Engineer: The target is a YqcC family protein from Gammaproteobacteria, possibly one domain of it: MRRGVRLGELLLDLEAALRKAALWESQPPDPQALASTEPFCIDTLDFCQWLQFVFLPRMHEILDAGLPLPDKCAIAEMAEVHFAAVATSCDSVMQVLRRIDAVVAEKPGFPVRR

The starting nanobody is: QVQLVESGGGLVQAGDSLRLSCAASGLTSSIDAMGWFRQAPGREREFVASILLFNFGTYGTDSVKGRFAISRDNAKNTMYLQMNSLKPEDTAVYYCAARPGLDLESEPDYWGQGTQVTVSS

Backbone model:
């Protein structure tokens, strides 16, 4: 299974995990909040809002346009810092984010599922 | 407006390391990526490395993978290129660039003035 296909499935799993944890919002944030120039929109969005309204759409854009995946991405590390700071356990979300980081870090041409 | 200022270039010996910095000001929410390009005399400017601003995902051209690392300082509008195990073929003017959009093959909109890196044998 290609990295892009597996990543697309993990992005859907992330949405499902956010919905199951009641962290998926029905209304988008104000457009000004989405236009933050701070890393991870830390000044305007909660981390799970950032996952839903910035991370997921941008990752889908990369996949849908057939653009190259990054060589490395460390979203799970940022999520660990966030969830430790708010004393909230979101194990299913963390598990999916770790899988996303792992798939992104795989070398092209070395299928994991052999 | 977006302004990009490179620093850290110089003359070094093969095998040495060098760290380039790009100080950015005036970034807007439309900027999705920053990166480094280089141009050797008589050659076309070529992509070296880039970083996506939304998730800090990084890309690197094959000739520099494992030797060069791009990063960004979360607290500052500064991007870095750590260059290790330098070779004479890395000699070039290095340019910082910034762009909207995630298609990194298209030409960036904003460029710095460039900083010279010279690697002697």
């Amino acid at each position: 299974m290609r990295r892009g296909v597996r990543l697309g499935e993990l992005l859907l799993d992330l949405e499902a995990a956010l919905r199951k944890a009641a962290l998926w919002e029905s209304q988008p944030p104000d457009p000004q909040a989405l236009a933050s120039t701070e890393p991870f929109c830390i000044d305007t969005l909660d981390f799970c809002q950032w996952l839903q309204f910035v991370f997921l759409p941008r990752m889908h854009e990369i996949l849908d346009a057939g653009l190259p995946l990054p060589d490395k991405c460390a979203i799970a590390e940022m999520a660990e810092v966030h969830f430790a700071a708010v004393a909230t356990s979101c194990d299913s979300v963390m598990q999916v984010l770790r899988r996303i980081d792992a798939v992104v870090a795989e070398k092209p041409g070395f299928p994991v599922r052999r | 407006q977006v302004q990009l200022v490179e620093s850290g270039g110089g003359l070094v010996q093969a095998g040495d390391s060098l760290r380039l910095s790009c100080a950015a000001s005036g970034l807007t929410s439309s900027i999705d990526a920053m990166g480094w390009f280089r141009q050797a005399p008589g050659r076309e400017r070529e992509f070296v490395a880039s970083i996506l601003l939304f998730n800090f995902g990084t890309y690197g051209t094959d000739s520099v993978k494992g030797r060069f690392a791009i990063s960004r300082d979360n607290a500052k509008n500064t991007m870095y290129l750590q260059m290790n195990s330098l070779k004479p073929e890395d000699t070039a003017v290095y340019y910082c660039a910034a762009r909207p959009g995630l298609d990194l093959e298209s030409e960036p909109d904003y460029w710095g003035q460039g900083t010279q890196v010279t690697v002697s044998s």

How does it sit?

Analyst: Structures and binding outcomes here all come from a computer model, with nothing measured. Numbering is sequential along each chain, without an antibody scheme.

In the binder's CDR2, Phe54 and Asn55 lie against a largely hydrophobic helical surface around target Phe55, and Phe56 meets target Pro39. Binder Thr58, Tyr59 and Gly60 hydrogen-bond along the target's Pro68–Lys72 loop. In CDR3, Leu102 rests on target Arg58, Glu61 and Ile62. Salt bridges join binder Asp32 to target Arg58 and binder Lys65 to target Asp71.

Engineer: That is our first template. What does Ser29→Gly + Asp103→Val do to it?

Analyst: The pair is expected to hurt badly. Ser29, in CDR1, rests on target Ala35, and Asp103, in CDR3, on target Leu67. With both replaced, the model finds no reliable placement for the binder, and neither substitution can be singled out.

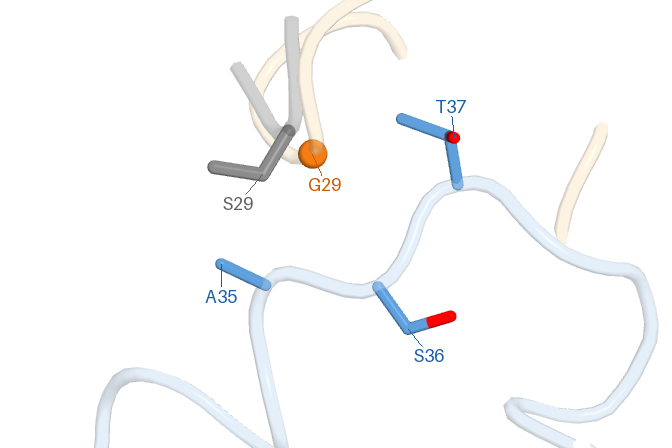
Ser29→Gly near target Ala35, Ser36 and Thr37, with the old side chain gray, the new one orange and target residues blue. The close-ups each come from a single predicted structure, whose polar contacts are dashed; a bond that most other predictions lack is treated as absent in the text.

Engineer: And Ser29→Gly + Phe56→Gly?

Analyst: It underperforms in silico. Gly29 only grazes target Ala35 and Thr37. Gly56 gives up the ring's contact with target Pro39, though binder Asn74 now meets that proline. Two glycines plausibly cost packing and loosen the loops.

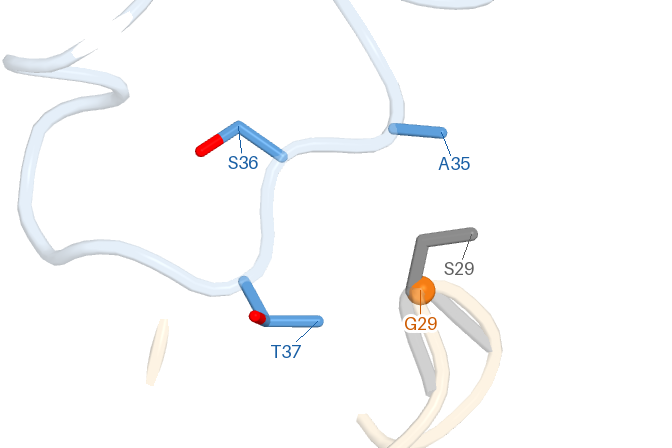
Ser29→Gly beside target Ala35, Ser36 and Thr37.

Engineer: What about Leu53→Gln + Asn55→Phe, in CDR2?

Analyst: The modelled interaction gets stronger. Asn55 touches target Phe55 and Ile75, whereas the new ring settles among target Phe40, Trp50, Phe55, Met59, Pro70 and Cys73. That greasy pocket should suit an aromatic better than an amide. Gln53 merely brushes target Pro39, and binder Phe54 trades target Ile62 for Val54. The ring is the likelier cause, though this round does not isolate it. Both substitutions enter the template.

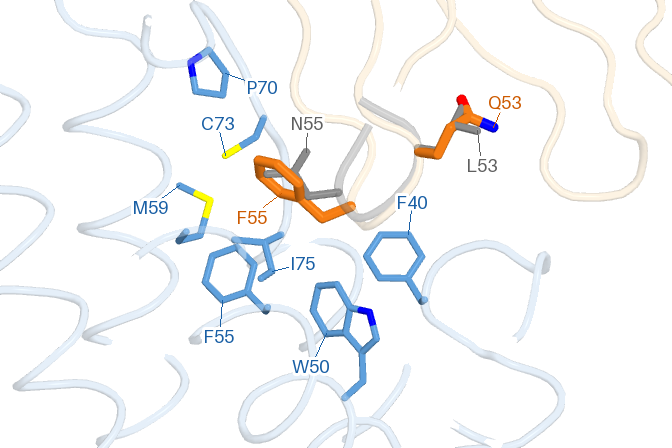
Leu53→Gln + Asn55→Phe with target Phe40, Trp50, Phe55, Met59, Pro70, Cys73 and Ile75.

Engineer: How does the binder's Phe55→Asp fare?

Analyst: The calculation strongly disfavors it. The ring leaves the pocket, and no dependable binding mode remains. Burying a carboxylate among nonpolar side chains would strip its water with little in return.

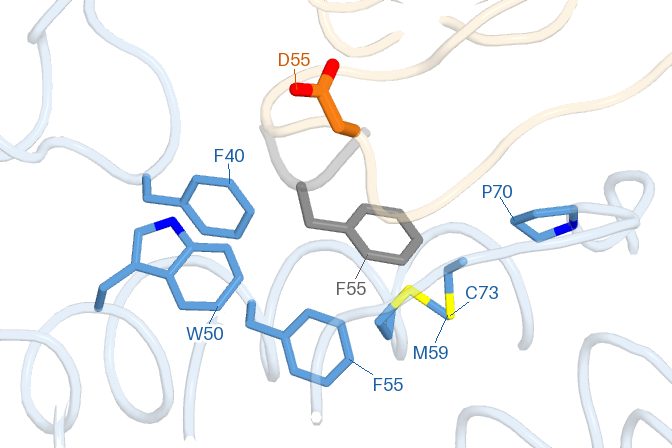
Phe55→Asp laid onto the template's pose, among target Phe40, Trp50, Phe55 and Met59.

Engineer: Take Thr58→Tyr, further along CDR2.

Analyst: It underperforms by a wide margin in silico. Thr58 forms backbone-to-backbone hydrogen bonds with target Asp71 and Lys72, and with tyrosine the pose becomes uncertain. Tyrosine has the same backbone groups, so its bulk or different conformational preference may upset that close pairing.

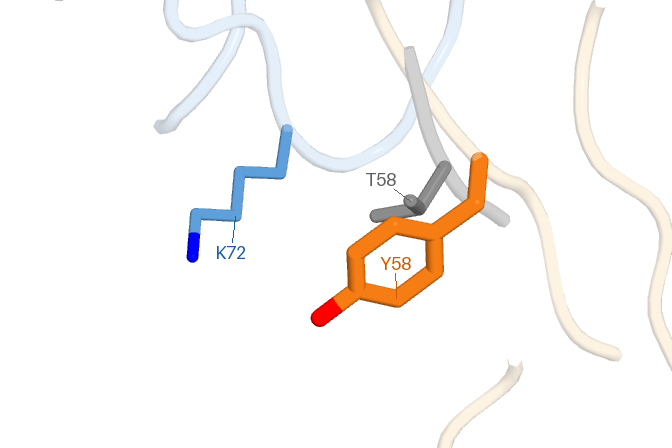
Thr58→Tyr beside target Lys72.

Engineer: What happens with Ser29→Pro + Tyr59→Phe?

Analyst: The modelled interaction weakens. Pro29 keeps target Ala35 and adds Thr37. Phe59 still lies on target Pro68, Leu69 and Pro70, but lacks the hydroxyl and loses the hydrogen bond to Pro68's backbone. That is a plausible cost, although the proline could contribute.

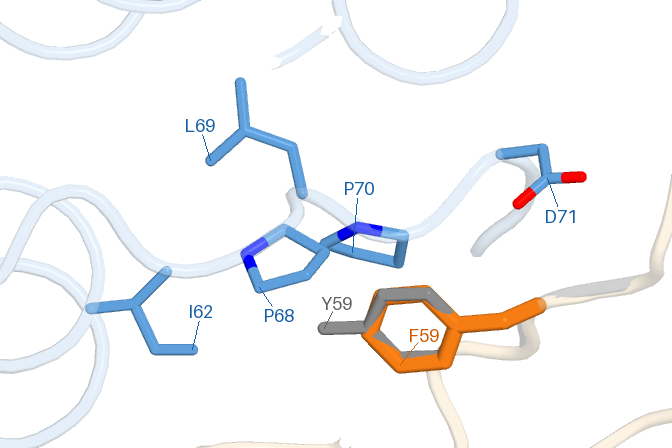
Tyr59→Phe against target Pro68, Leu69 and Pro70.

Engineer: And Phe55→Ile + Tyr59→Asn?

Analyst: These are expected to hurt. Isoleucine retains target Trp50, Phe55 and Cys73 but misses Phe40, Met59 and Pro70, suggesting it underfills the pocket. Asn59 loses the tyrosine's packing and hydrogen bond, and just skims target Asp71. Either loss could account for the result.

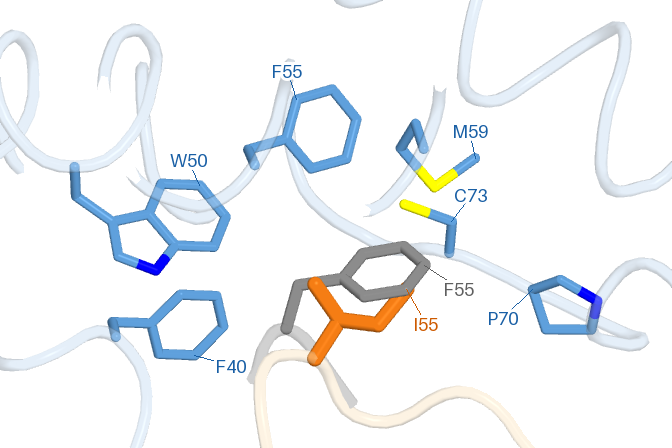
Phe55→Ile among target Phe40, Trp50, Phe55, Met59, Pro70 and Cys73.

Engineer: What does Glu105→Ser do in CDR3?

Analyst: The calculation favors it, and it joins the template. Glu105 hardly reaches target Pro68, and serine has no persistent contact at all, so contacts don't explain the gain. Shedding a charge at the interface's edge may help.

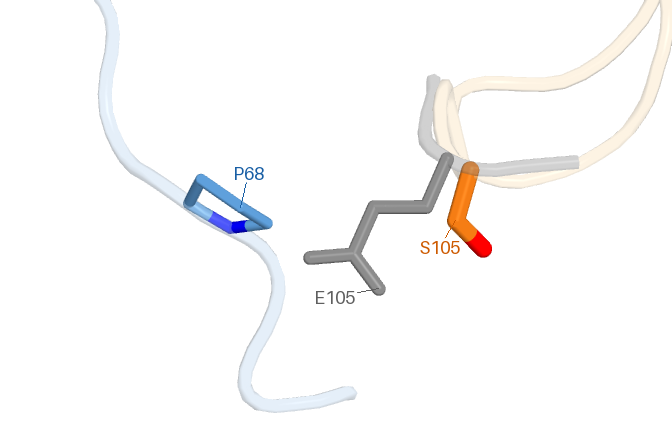
Glu105→Ser near target Pro68.

Engineer: Then Ser105→Asp, at the same spot?

Analyst: It is expected to hurt severely. The serine has no lasting contact to lose, yet the model cannot place the aspartate variant with confidence. Charge alone is an incomplete explanation, since glutamate allowed a pose. A carboxylate held nearer the backbone might disturb CDR3's shape.

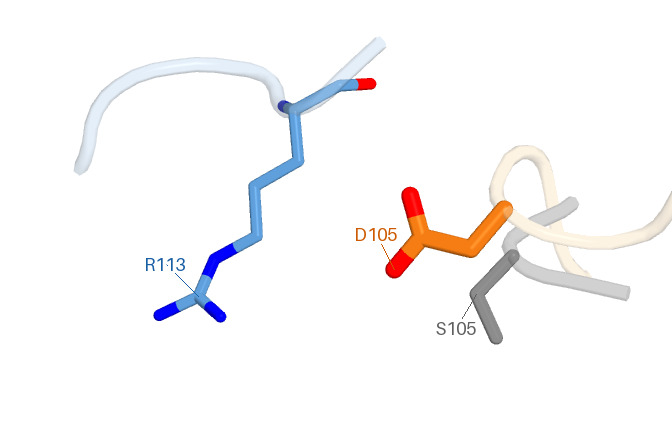
Ser105→Asp with target Arg113.

Engineer: How about Phe56→Leu + Leu104→Pro?

Analyst: The pair outperforms the template in silico and is carried forward. Leu56 covers target Pro39 and Phe40, just as the template's phenylalanine does. In CDR3, Pro104 rests on target Pro68, where leucine had no regular contact, and it may also stiffen the loop. Binder Phe54 exchanges a backbone hydrogen bond to target Trp50 for one with Phe40's backbone, and framework Arg72 meets target Pro39. The credit belongs to the pair.

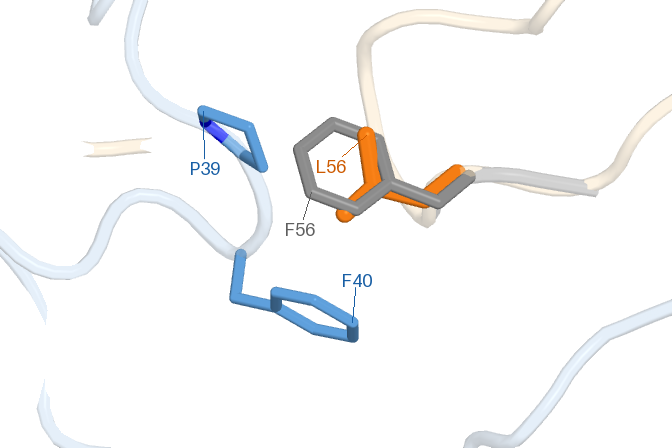
Phe56→Leu against target Pro39 and Phe40.

Engineer: What if we restore the starting residue with Phe55→Asn?

Analyst: The modelled interaction gets much weaker. In this template the ring contacts target Trp50, Phe55, Met59, Pro70, Cys73 and Ile75, while asparagine reaches only Phe40. Its neighbours rearrange: binder Phe54 and Leu56 turn to target Trp50, and Phe54 loses its backbone bond and its hold on target Phe55 and Met59. This single substitution shows the ring's predicted value, and suggests it also organizes CDR2.

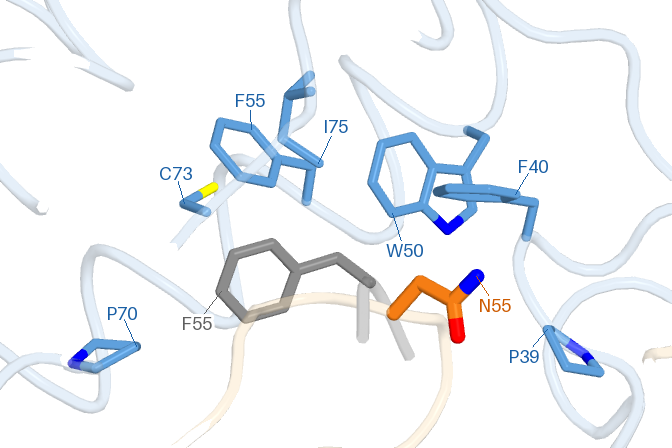
Phe55→Asn with target Phe40, Trp50, Phe55, Pro70, Cys73 and Ile75.

Engineer: And Leu27→Met + Phe55→Asp?

Analyst: They are heavily disfavored by the calculation, which yields no trustworthy pose. Leu27, in CDR1, makes only glancing contact with target Thr37. Aspartate in the pocket did the same alone on an earlier template, so it is probably sufficient, and we learn little about methionine.

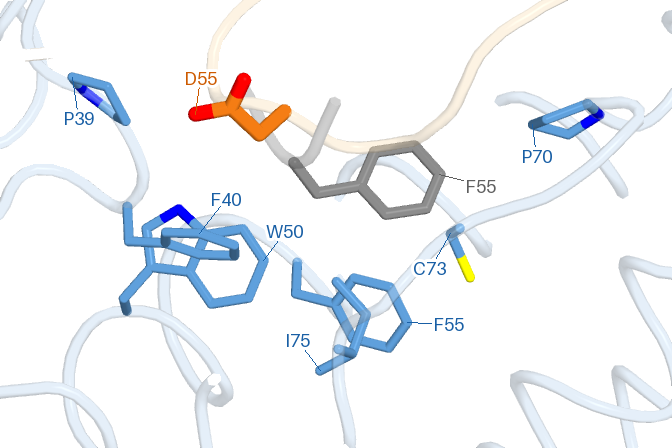
Phe55→Asp with target Phe40, Trp50, Phe55, Pro70 and Cys73.

Engineer: What comes of Phe54→Gly + Phe55→Lys?

Analyst: That combination falls far below the template in silico, with no settled placement. Glycine removes the ring lying across target Val54, Phe55, Arg58 and Met59, while lysine brings a charge to the hydrophobic pocket. Both look costly, but their shares are unknown.

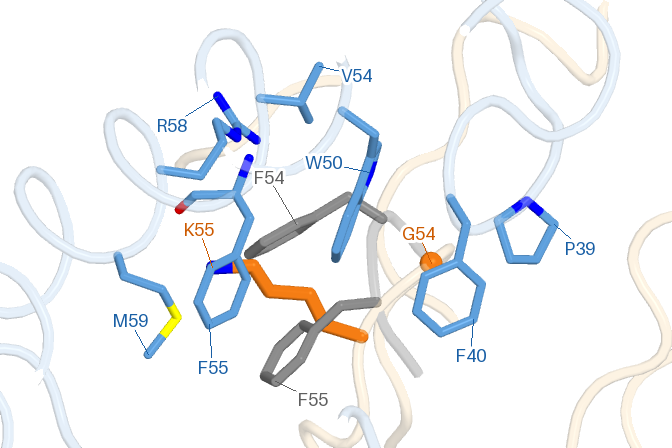
Phe54→Gly + Phe55→Lys laid onto the template's pose, by target Trp50, Val54, Phe55, Arg58 and Met59.

Engineer: Consider Thr28→Ser + Phe54→His.

Analyst: The expected harm is large. Position 28 in CDR1 grazes target Thr37 either way. His54 keeps the backbone bond to target Phe40 and the packing on Val54 and Arg58, and even adds a hydrogen bond to Arg58. However, it loses target Phe55 and Met59. The likely reading is that a new polar bond cannot repay lost hydrophobic contact, though histidine is not tested alone.

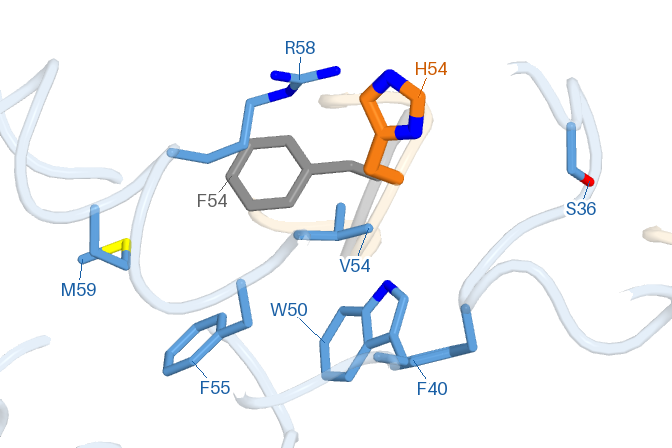
Phe54→His with target Phe40, Val54, Phe55, Arg58 and Met59.

Engineer: How does Gly57→Asp + Pro104→Tyr turn out?

Analyst: The modelled interaction is far weaker, and the binder's position becomes uncertain. Gly57, in CDR2, lightly touches target Pro70, Lys72 and Cys73, where a side chain may not fit. Tyrosine replaces the compact proline lying on target Pro68. Crowding at either site is possible.

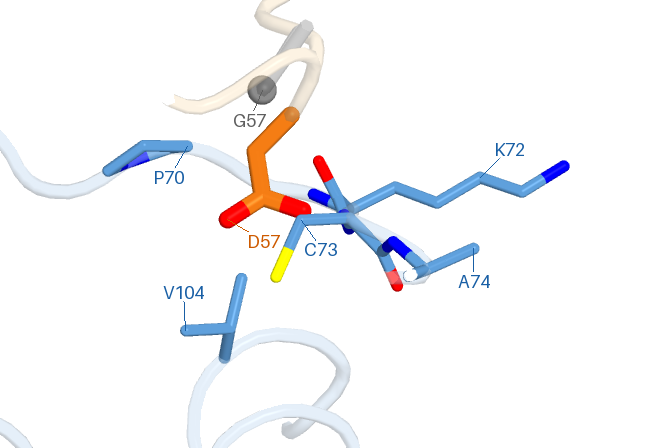
Gly57→Asp laid onto the template's pose, beside target Pro70, Lys72 and Cys73.

Engineer: And Ser29→Asn + Tyr59→Asp?

Analyst: The calculation comes out strongly against them. Asn29 still rests on target Ala35. Asp59 forfeits the tyrosine's packing and hydrogen bond and puts a negative charge near target Asp71. Binder Leu52 picks up target Pro70, evidently without compensating. Lost packing plus repulsion is the probable explanation.

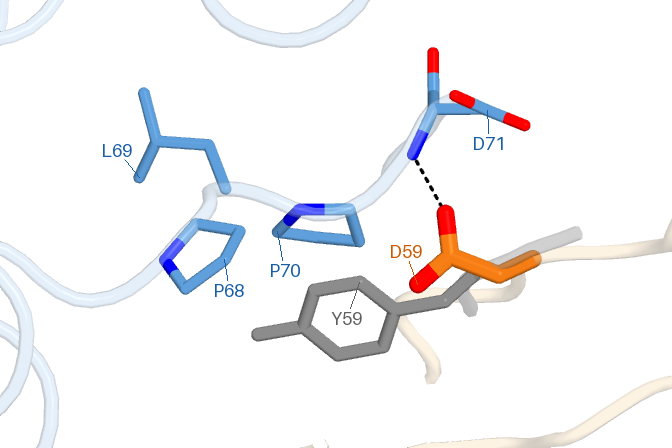
Tyr59→Asp beside target Pro68, Leu69, Pro70 and Asp71.

Engineer: What about Leu102→Pro + Pro104→Tyr?

Analyst: They are expected to hurt greatly, and no credible pose emerges. The pair removes the leucine from target Arg58, Glu61 and Ile62 and the proline from target Pro68. Moving a proline within CDR3 could also reshape the loop. Tyr104 features in two such results, but never alone.

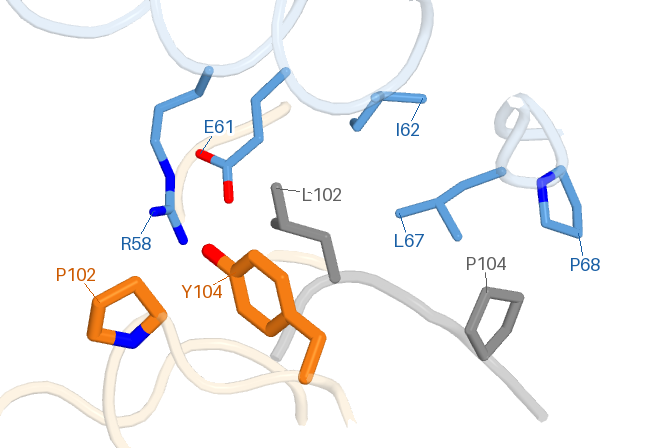
Leu102→Pro + Pro104→Tyr laid onto the template's pose, near target Arg58, Glu61, Ile62 and Pro68.

Engineer: And Leu102→Phe + Pro104→Ala?

Analyst: This variant underperforms sharply in silico. The binder shifts, Phe102 keeps only target Glu61, and Ala104 scarcely meets target Pro68. Farther away, binder Phe54 loses target Met59 and binder Arg72 loses target Pro39. CDR3's fit seems to affect how the whole nanobody sits.

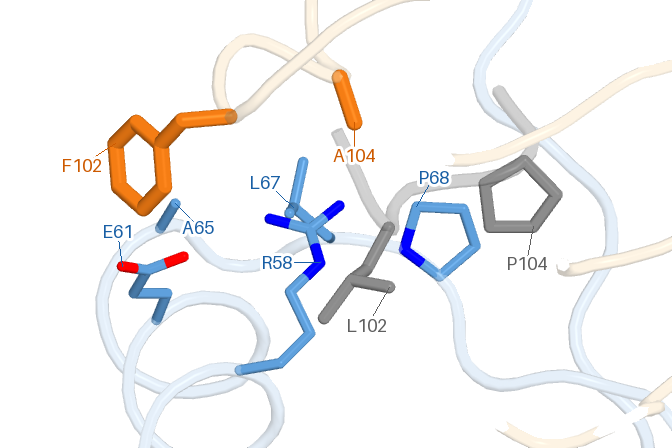
Leu102→Phe + Pro104→Ala, with the template laid onto the new pose, near target Arg58, Glu61 and Pro68.

Engineer: Which design comes out best overall?

Analyst: The template carrying Leu53→Gln + Asn55→Phe + Phe56→Leu + Leu104→Pro + Glu105→Ser. It far outperforms the start in silico, with a confidently modelled interface: QVQLVESGGGLVQAGDSLRLSCAASGLTSSIDAMGWFRQAPGREREFVASILQFFLGTYGTDSVKGRFAISRDNAKNTMYLQMNSLKPEDTAVYYCAARPGLDPSSEPDYWGQGTQVTVSS

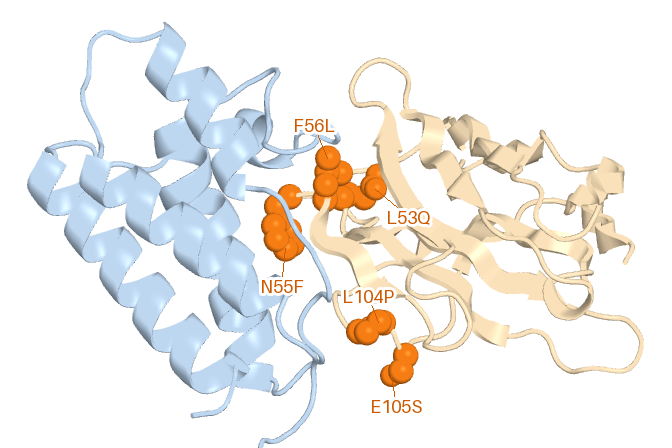
The final complex, target pale blue and binder pale orange, with side chains that differ from the start as orange spheres.

Engineer: So what does this target want from a binder?

Analyst: Above all, the predictions favor a phenylalanine at binder position 55, filling the pocket around target Trp50, Phe55 and Met59. Beside it they favor another nonpolar ring at 54 and a hydrophobic side chain such as leucine at 56. Along the target's Pro68–Lys72 loop, they prefer glycine at binder 57, a compact threonine at 58, and tyrosine at 59 for both ring and hydroxyl. In CDR3, they favor leucine at 102, proline at 104 and a small neutral serine at 105. The best design also keeps Ser29 and both salt bridges, though the bridges go untested.

The clearest things to avoid, resting on single substitutions, are aspartate or asparagine at binder 55, tyrosine's bulk at 58 and aspartate at 105. Paired substitutions also argue, less firmly, against a polar residue at 54, an acid near target Asp71, and changes to 102 and 104.